Side chain choices in a minibinder against an Mrr domain protein

Our target is a protein containing a type IV restriction endonuclease Mrr domain.

The target sequence, possibly one domain of the full protein: MVSPQKRRGDDFERAVQDHLRSNGFPWCGRTRAGYARDHGDLHLVPGPAVIVQCKNVARLALPEWLSQLAEQVAEAGADHGVLVVKRRGVADPGRSYAVMELDAMARLLRAAGYGSELEVAG

Our starting minibinder, 92 residues long: SEEERKIAAVKKLHAQLAKIRDKFAPGNEILQEAMEQEEQNVIKRVRNDPEFTFKVIKNRAQSVLDFLIDEFNISEEDPDVVEMEKLLDEVN

Co-folded model of the target and the binder:
């Protein structure tokens, strides 16, 4: 029997997936356990390069969640991870919070062409 | 060198992934672009991170295969999938 809390989490994951599929990531989908290491809830692109972890709970536990996400990114050999947190009372998944550690955000922004190219050799 | 061996492995695995993609999603340019970007991102990681091991290379490629199998409902017994599994096993 699936608990109401697990059902709410699963529904949020689906909403985030559908939103991202409609907004530039048509291949965003659920992570399978069978053939891959634990890569969070969703993959944003084909493969494990960008991990999306979804949270829809009453109490925030950002330090714990960001630590878990960092471990998932390291274990998968992913390039990036983002924590997506449901806003209470907001139905639009596009209005959800997207949370990253500042250093992770800086790396993402440099990859997007801002700042210095610190992570590119040569 | 080890870097050159890693890059060769990435290219070999992604050539087979492209074969599978083209068989089950022919003409899908958006998917092709996304998968080519994944290959180039892995090569970039190999060049920039000596801790990017063969195990991680295999895991990245395996995850793309898993995506293709799920998205296009591909039989795990398909000869091109079986060949991909053999290539994954051969990477060191």
């Amino acid at each position: 029997m699936v608990s109401p809390q697990k059902r709410r989490g699963d529904d949020f994951e689906r909403a985030v997936q559908d939103h991202l599929r409609s907004n530039g990531f048509p291949w965003c989908g659920r992570t399978r356990a069978g053939y891959a290491r634990d890569h969070g809830d969703l993959h944003l692109v084909p493969g494990p390069a960008v991990i999306v972890q979804c949270k829809n709970v009453a109490r925030l536990a950002l330090p714990e969640w960001l630590s878990q996400l960092a471990e998932q990114v390291a274990e998968a050999g992913a390039d990036h991870g983002v924590l997506v947190v449901k806003r209470r009372g907001v139905a639009d998944p596009g209005r959800s919070y997207a949370v990253m550690e500042l250093d992770a955000m800086a790396r993402l922004l440099r990859a997007a062409g801002y700042g210095s190219e610190l992570e590119v050799a040569g | 060198s080890e870097e050159e061996r890693k890059i060769a492995a990435v290219k070999k695995l992604h050539a087979q992934l492209a074969k599978i993609r083209d068989k089950f999603a022919p003409g899908n340019e958006i998917l092709q672009e996304a998968m080519e970007q994944e290959e180039q991102n892995v090569i970039k990681r190999v060049r920039n991170d000596p801790e990017f091991t063969f195990k991680v290379i295999k895991n990245r490629a395996q995850s793309v295969l898993d995506f293709l199998i799920d998205e296009f409902n591909i039989s795990e017994e398909d000869p091109d999938v079986v060949e991909m599994e053999k290539l994954l096993d051969e990477v060191n």

The site on the target includes loops carrying Trp27, Arg32, Pro46 to Ala49 and Gly77 to Asp79, along with helical residues such as Arg21 and Arg37. Every structure and outcome here comes from computational prediction, with nothing measured in a laboratory. Each design is made from the best so far, called the parent, and compared with it. Mutations are always in the binder.

Is a design with serine in place of Asn48 worse at binding than the parent?

Result: No, they are predicted to be comparable. Either side chain at this helix 2 position only grazes target Val120, so little seems to be at stake. We keep Asn48.

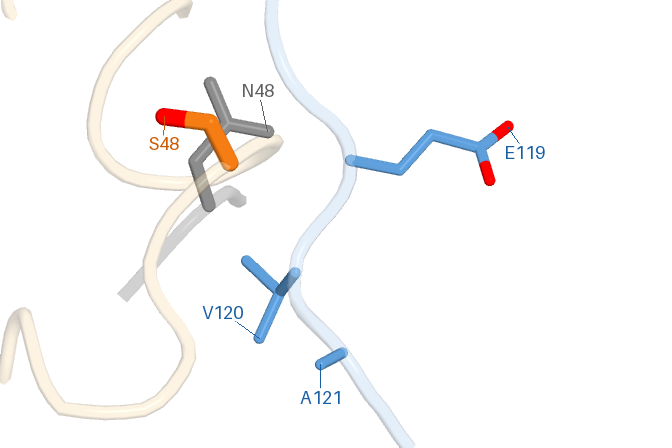
Serine in place of Asn48 near target Val120, with the old side chain gray, the new one orange and target residues blue. Only one of the repeated predictions is pictured each time, with dashes for its possible hydrogen bonds; only those that persist from model to model count as bonds in the text.

Does the binder bind worse with leucine in place of Arg60?

Result: Yes, it is predicted to bind far worse. From helix 3, Arg60 rests against target Pro48 and Ala49, hydrogen bonds to the Gly77 backbone and forms a salt bridge with Asp79. Leucine can supply neither polar interaction, a likely reason, although this design cannot be placed reliably on the target. Arg60 stays.

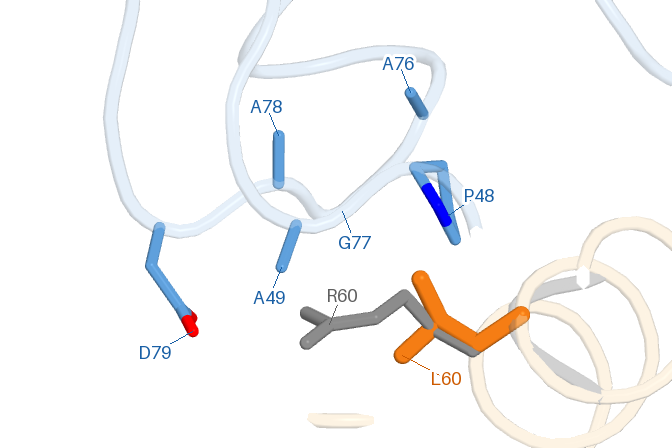
Leucine in place of Arg60, laid onto the parent's pose, with target Pro48, Ala49, Gly77 and Asp79.

Does glycine in place of Ala34 raise binding?

Result: It doesn't; it lowers predicted binding. The alanine methyl group, on helix 2, sits against target Pro46. Glycine removes that group and tends to destabilize helices. Either could matter, but the new pose is too uncertain to tell. We keep alanine.

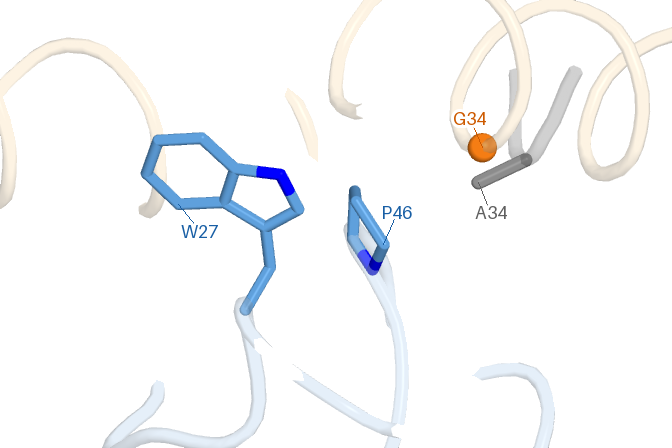
Glycine in place of Ala34, with target Trp27 and Pro46.

What consequence does tyrosine in place of Leu31 have?

Result: Predicted binding becomes weaker. Leu31, on helix 2, lies against target Trp27. No dependable pose emerges with tyrosine, so we can only suspect that its larger ring fits poorly there. The parent stands.

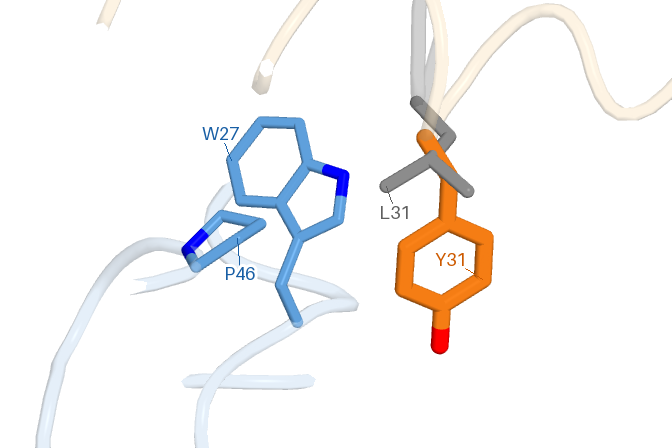
Tyrosine in place of Leu31, with target Trp27 and Pro46.

Would arginine in place of Asn41 tighten or loosen the grip on the target?

Result: Tighten it, by a large predicted margin. Asn41, on helix 2, hardly reaches target Asp79, whereas arginine settles against target Ala49. Greater reach and a positive charge near Asp79 may both help, though no salt bridge appears. This design becomes the parent.

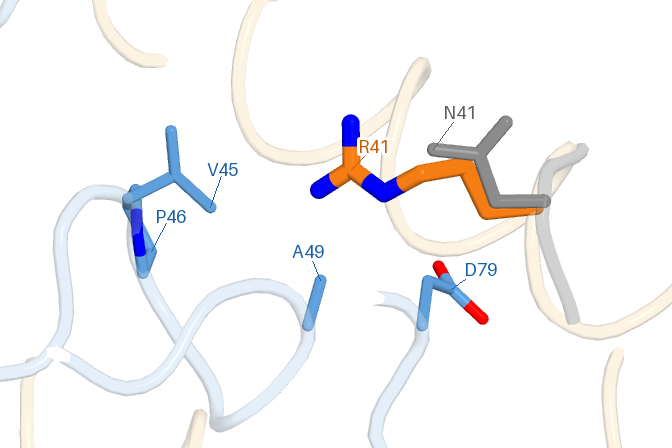
Arginine in place of Asn41, with target Ala49 and Asp79.

Is the effect of glutamine in place of Arg45 on affinity positive, negative or null?

Result: Negative, as computed. Arg45, on helix 2, hydrogen bonds to the target's Ala78 backbone and pairs with the charge of Asp79. Glutamine offers only a hydrogen bond to Asp79, so losing the charge probably hurts. Elsewhere, binder Ser63 gains a hydrogen bond to target His43, and target Arg32 trades its salt bridge from binder Asp70 to Glu76. We retain Arg45.

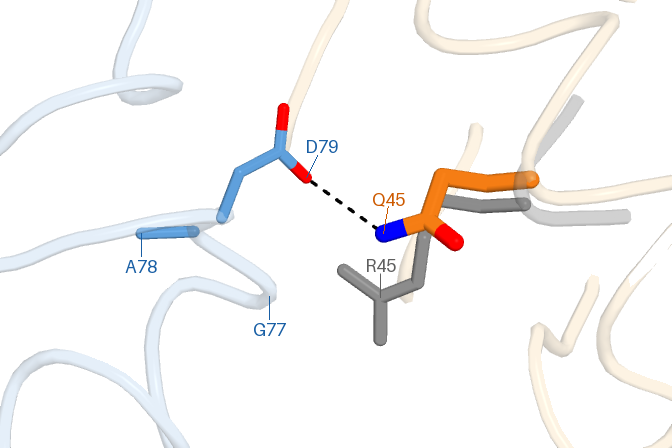
Glutamine in place of Arg45, with target Ala78 and Asp79.

Is a design with glycine in place of Ser63 worse at binding than the parent?

Result: No, it is predicted to be better. Serine, on helix 3, presses against target Gly47 and Pro48, which glycine merely brushes. Binder Asn59 gains a hydrogen bond to the target's Glu75 backbone, while binder Arg41 loses its packing against target Ala49. Perhaps removing the side chain lets the helix seat more comfortably. Gly63 is carried forward.

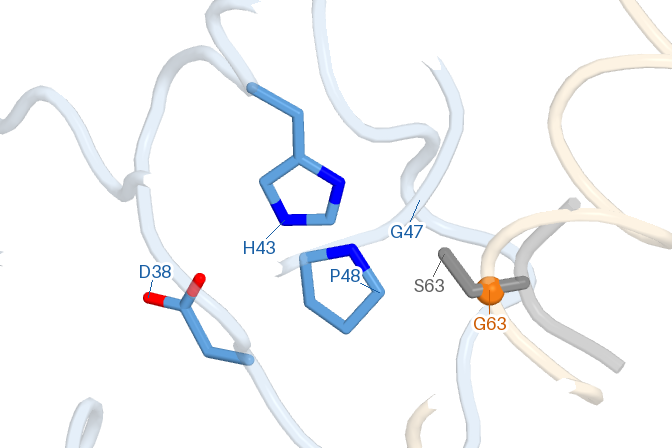
Glycine in place of Ser63, with target Gly47 and Pro48.

Does the binder bind worse with alanine in place of Glu38?

Result: Yes, modelled binding is worse. Glu38, on helix 2, skims target Pro46 and Ala49, and alanine skims only Pro46. Such faint contacts do not explain the loss. Glu38 stays.

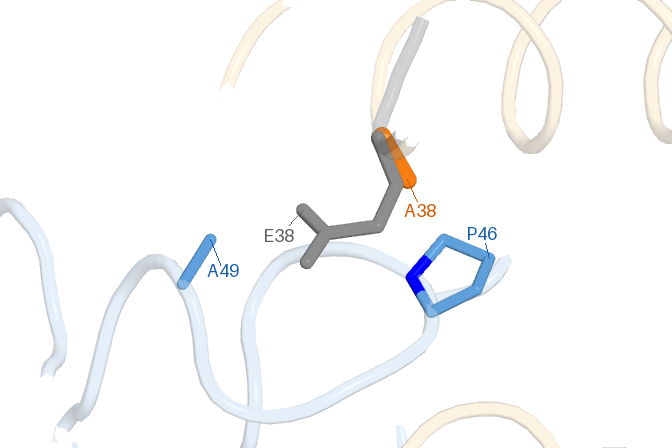
Alanine in place of Glu38, with target Pro46 and Ala49.

Does isoleucine in place of Leu31 raise binding?

Result: It doesn't; predicted binding falls. Isoleucine still meets target Trp27, but binder Asn28 no longer does. Since tyrosine also fares worse, this position appears to need leucine's shape as well as its hydrophobicity. We keep leucine.

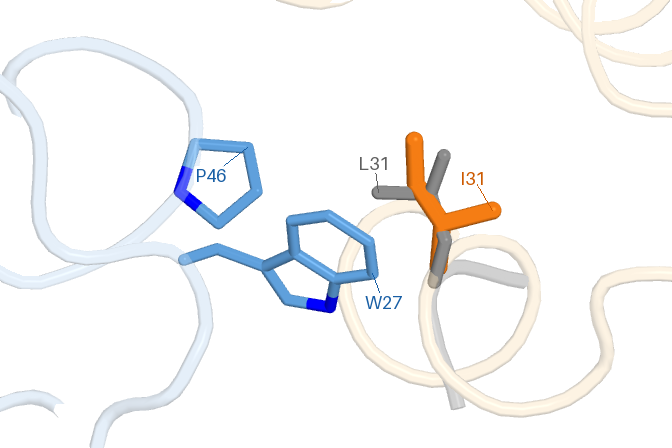
Isoleucine in place of Leu31, with target Trp27 and Pro46.

What consequence do leucine in place of Ile30 and glutamine in place of Val56 have together?

Result: Predicted binding becomes stronger. On helix 2, position 30 shifts its contact from target Trp27 to Pro26. On helix 3, glutamine preserves valine's contact with target Gly77 and adds a hydrogen bond to the Ala74 backbone, which valine's side chain cannot make. Binder Phe52 and Arg60 also gain packing against target Gly77. We cannot credit either mutation alone, and both enter the parent.

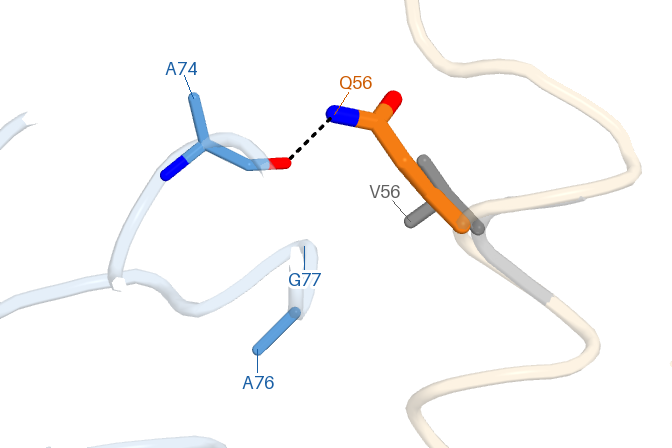
Glutamine in place of Val56, with target Ala74, Ala76 and Gly77.

Would asparagine in place of Glu76 tighten or loosen the grip?

Result: Likely neither, by prediction. Glu76, in a binder loop, forms a salt bridge with target Arg32, while asparagine finds no lasting partner. The bridge appears dispensable, but the parent is unchanged.

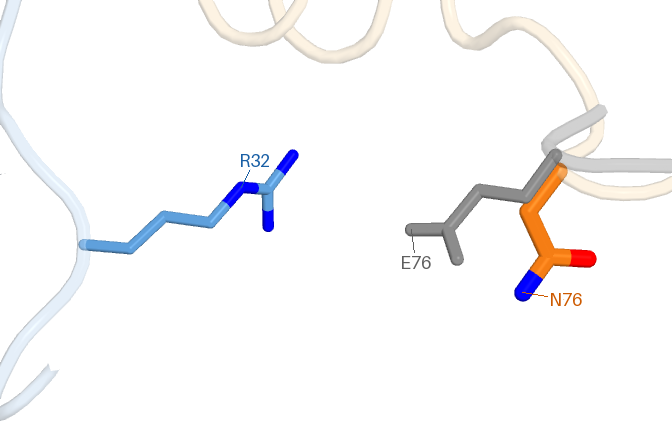
Asparagine in place of Glu76, with target Arg32.

Is the effect of isoleucine in place of Glu71 on affinity positive, negative or null?

Result: Null, as modelled. This helix 3 position loses its salt bridge to target Arg21 but still lies against Trp27. Packing also lapses between binder Asn28 and target Trp27, and between binder Asp70 and target Arg32. Covering the tryptophan may matter more here than charge. Glu71 remains.

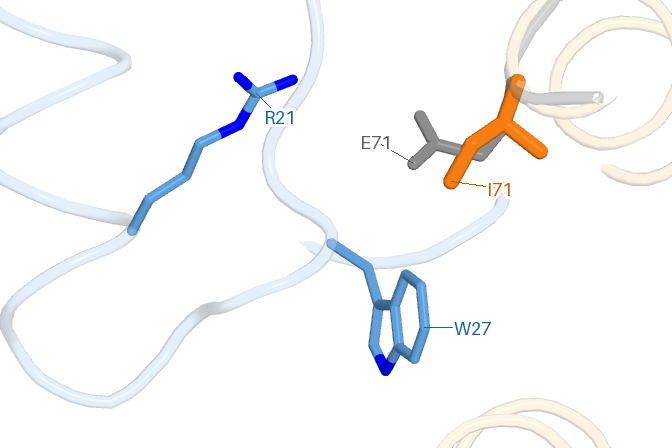
Isoleucine in place of Glu71, with target Arg21 and Trp27.

Is a design with valine in place of Ile69 worse at binding than the parent?

Result: No, their predicted binding is comparable. Ile69, on helix 3, only brushes target Arg32, and the shorter valine has no consistent contact, so there is probably little to lose. We keep Ile69.

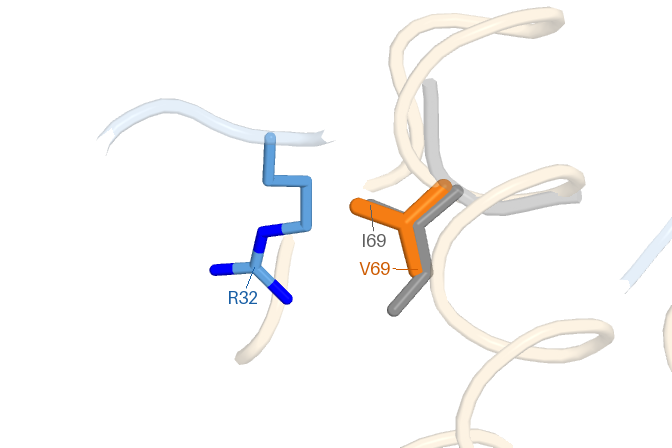
Valine in place of Ile69, with target Arg32.

Does the binder bind worse with arginine in place of Gln62?

Result: No, it is expected to bind about the same. Gln62, on helix 3, hydrogen bonds to target Arg37, whereas arginine holds no stable contact. That bond seems to contribute little. The parent stands.

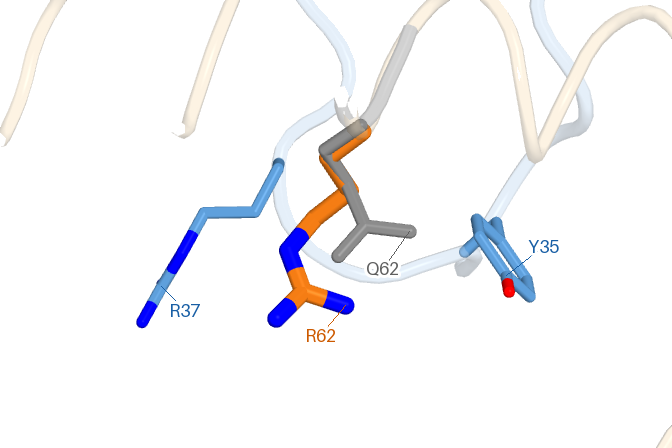
Arginine in place of Gln62, with target Tyr35 and Arg37.

Do tryptophan in place of Glu38 and tyrosine in place of Gln62 together raise binding?

Result: They don't; predicted binding is flat. Tryptophan keeps a glancing contact with target Pro46 but not Ala49. Tyrosine exchanges the hydrogen bond to target Arg37 for packing against Tyr35, and binder Asn59 gains contact with target His39. The mutations could each be neutral or could offset each other. Neither is kept.

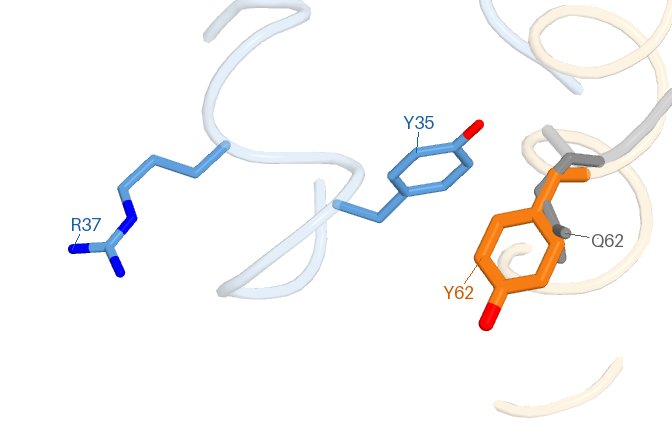
Tyrosine in place of Gln62, with target Tyr35 and Arg37.

What consequence does tyrosine in place of Arg60 have?

Result: Predicted binding becomes far weaker. Tyrosine still meets target Pro48 but loses arginine's contacts with Ala49, Gly77 and Asp79. Binder Arg41 now engages those same residues without rescuing the design, and binder Asp70 loses its packing against target Arg32. As with leucine, the missing salt bridge and backbone hydrogen bond are the likely cause. Arg60 stays.

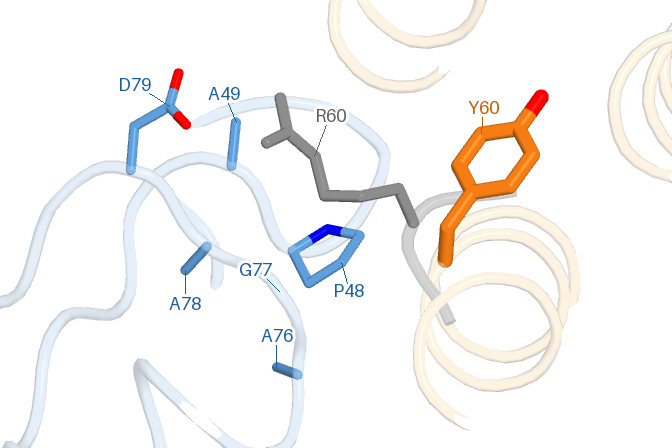
Tyrosine in place of Arg60, with target Pro48, Ala49, Gly77 and Asp79.

The best design overall carries Leu30, Arg41, Gln56 and Gly63. It is predicted to bind far better than the start, with a confidently modelled interface.

Its sequence: SEEERKIAAVKKLHAQLAKIRDKFAPGNELLQEAMEQEEQRVIKRVRNDPEFTFKQIKNRAQGVLDFLIDEFNISEEDPDVVEMEKLLDEVN

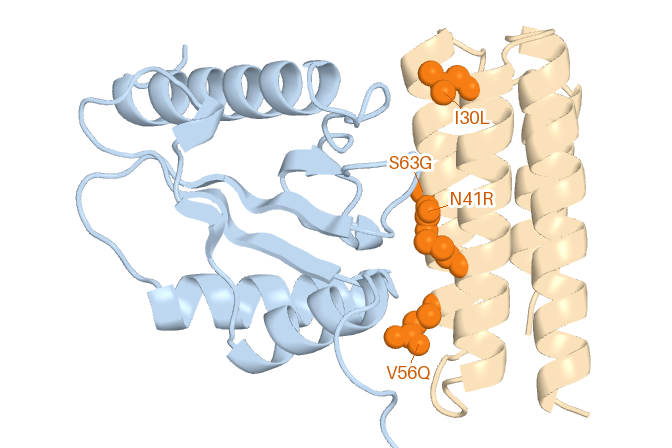
The whole final complex, with the target pale blue, the binder pale orange and side chains that differ from the start as orange spheres.

So what does this target want? Around its Gly77 to Asp79 loop, the predictions favor long, positively charged hydrogen bond donors: binder Arg60 above all, with Arg45 in support. They also strongly favor binder Arg41, though its shifting contacts leave the reason open. Against target Trp27 and Pro46, they favor the nonpolar side chains of binder Leu31 and Ala34, and opposite target Gly47 and Pro48 they prefer glycine to serine at position 63. Binder Leu30 and Gln56 are favored as a pair, offering nonpolar packing and a hydrogen bond to the target backbone.

The predictions tolerate the mutations tried at binder positions 48, 62, 69, 71 and 76, even where a salt bridge disappears. They argue against uncharged replacements for Arg60 or Arg45, reshaping Leu31, and trimming Ala34 to glycine or Glu38 to alanine.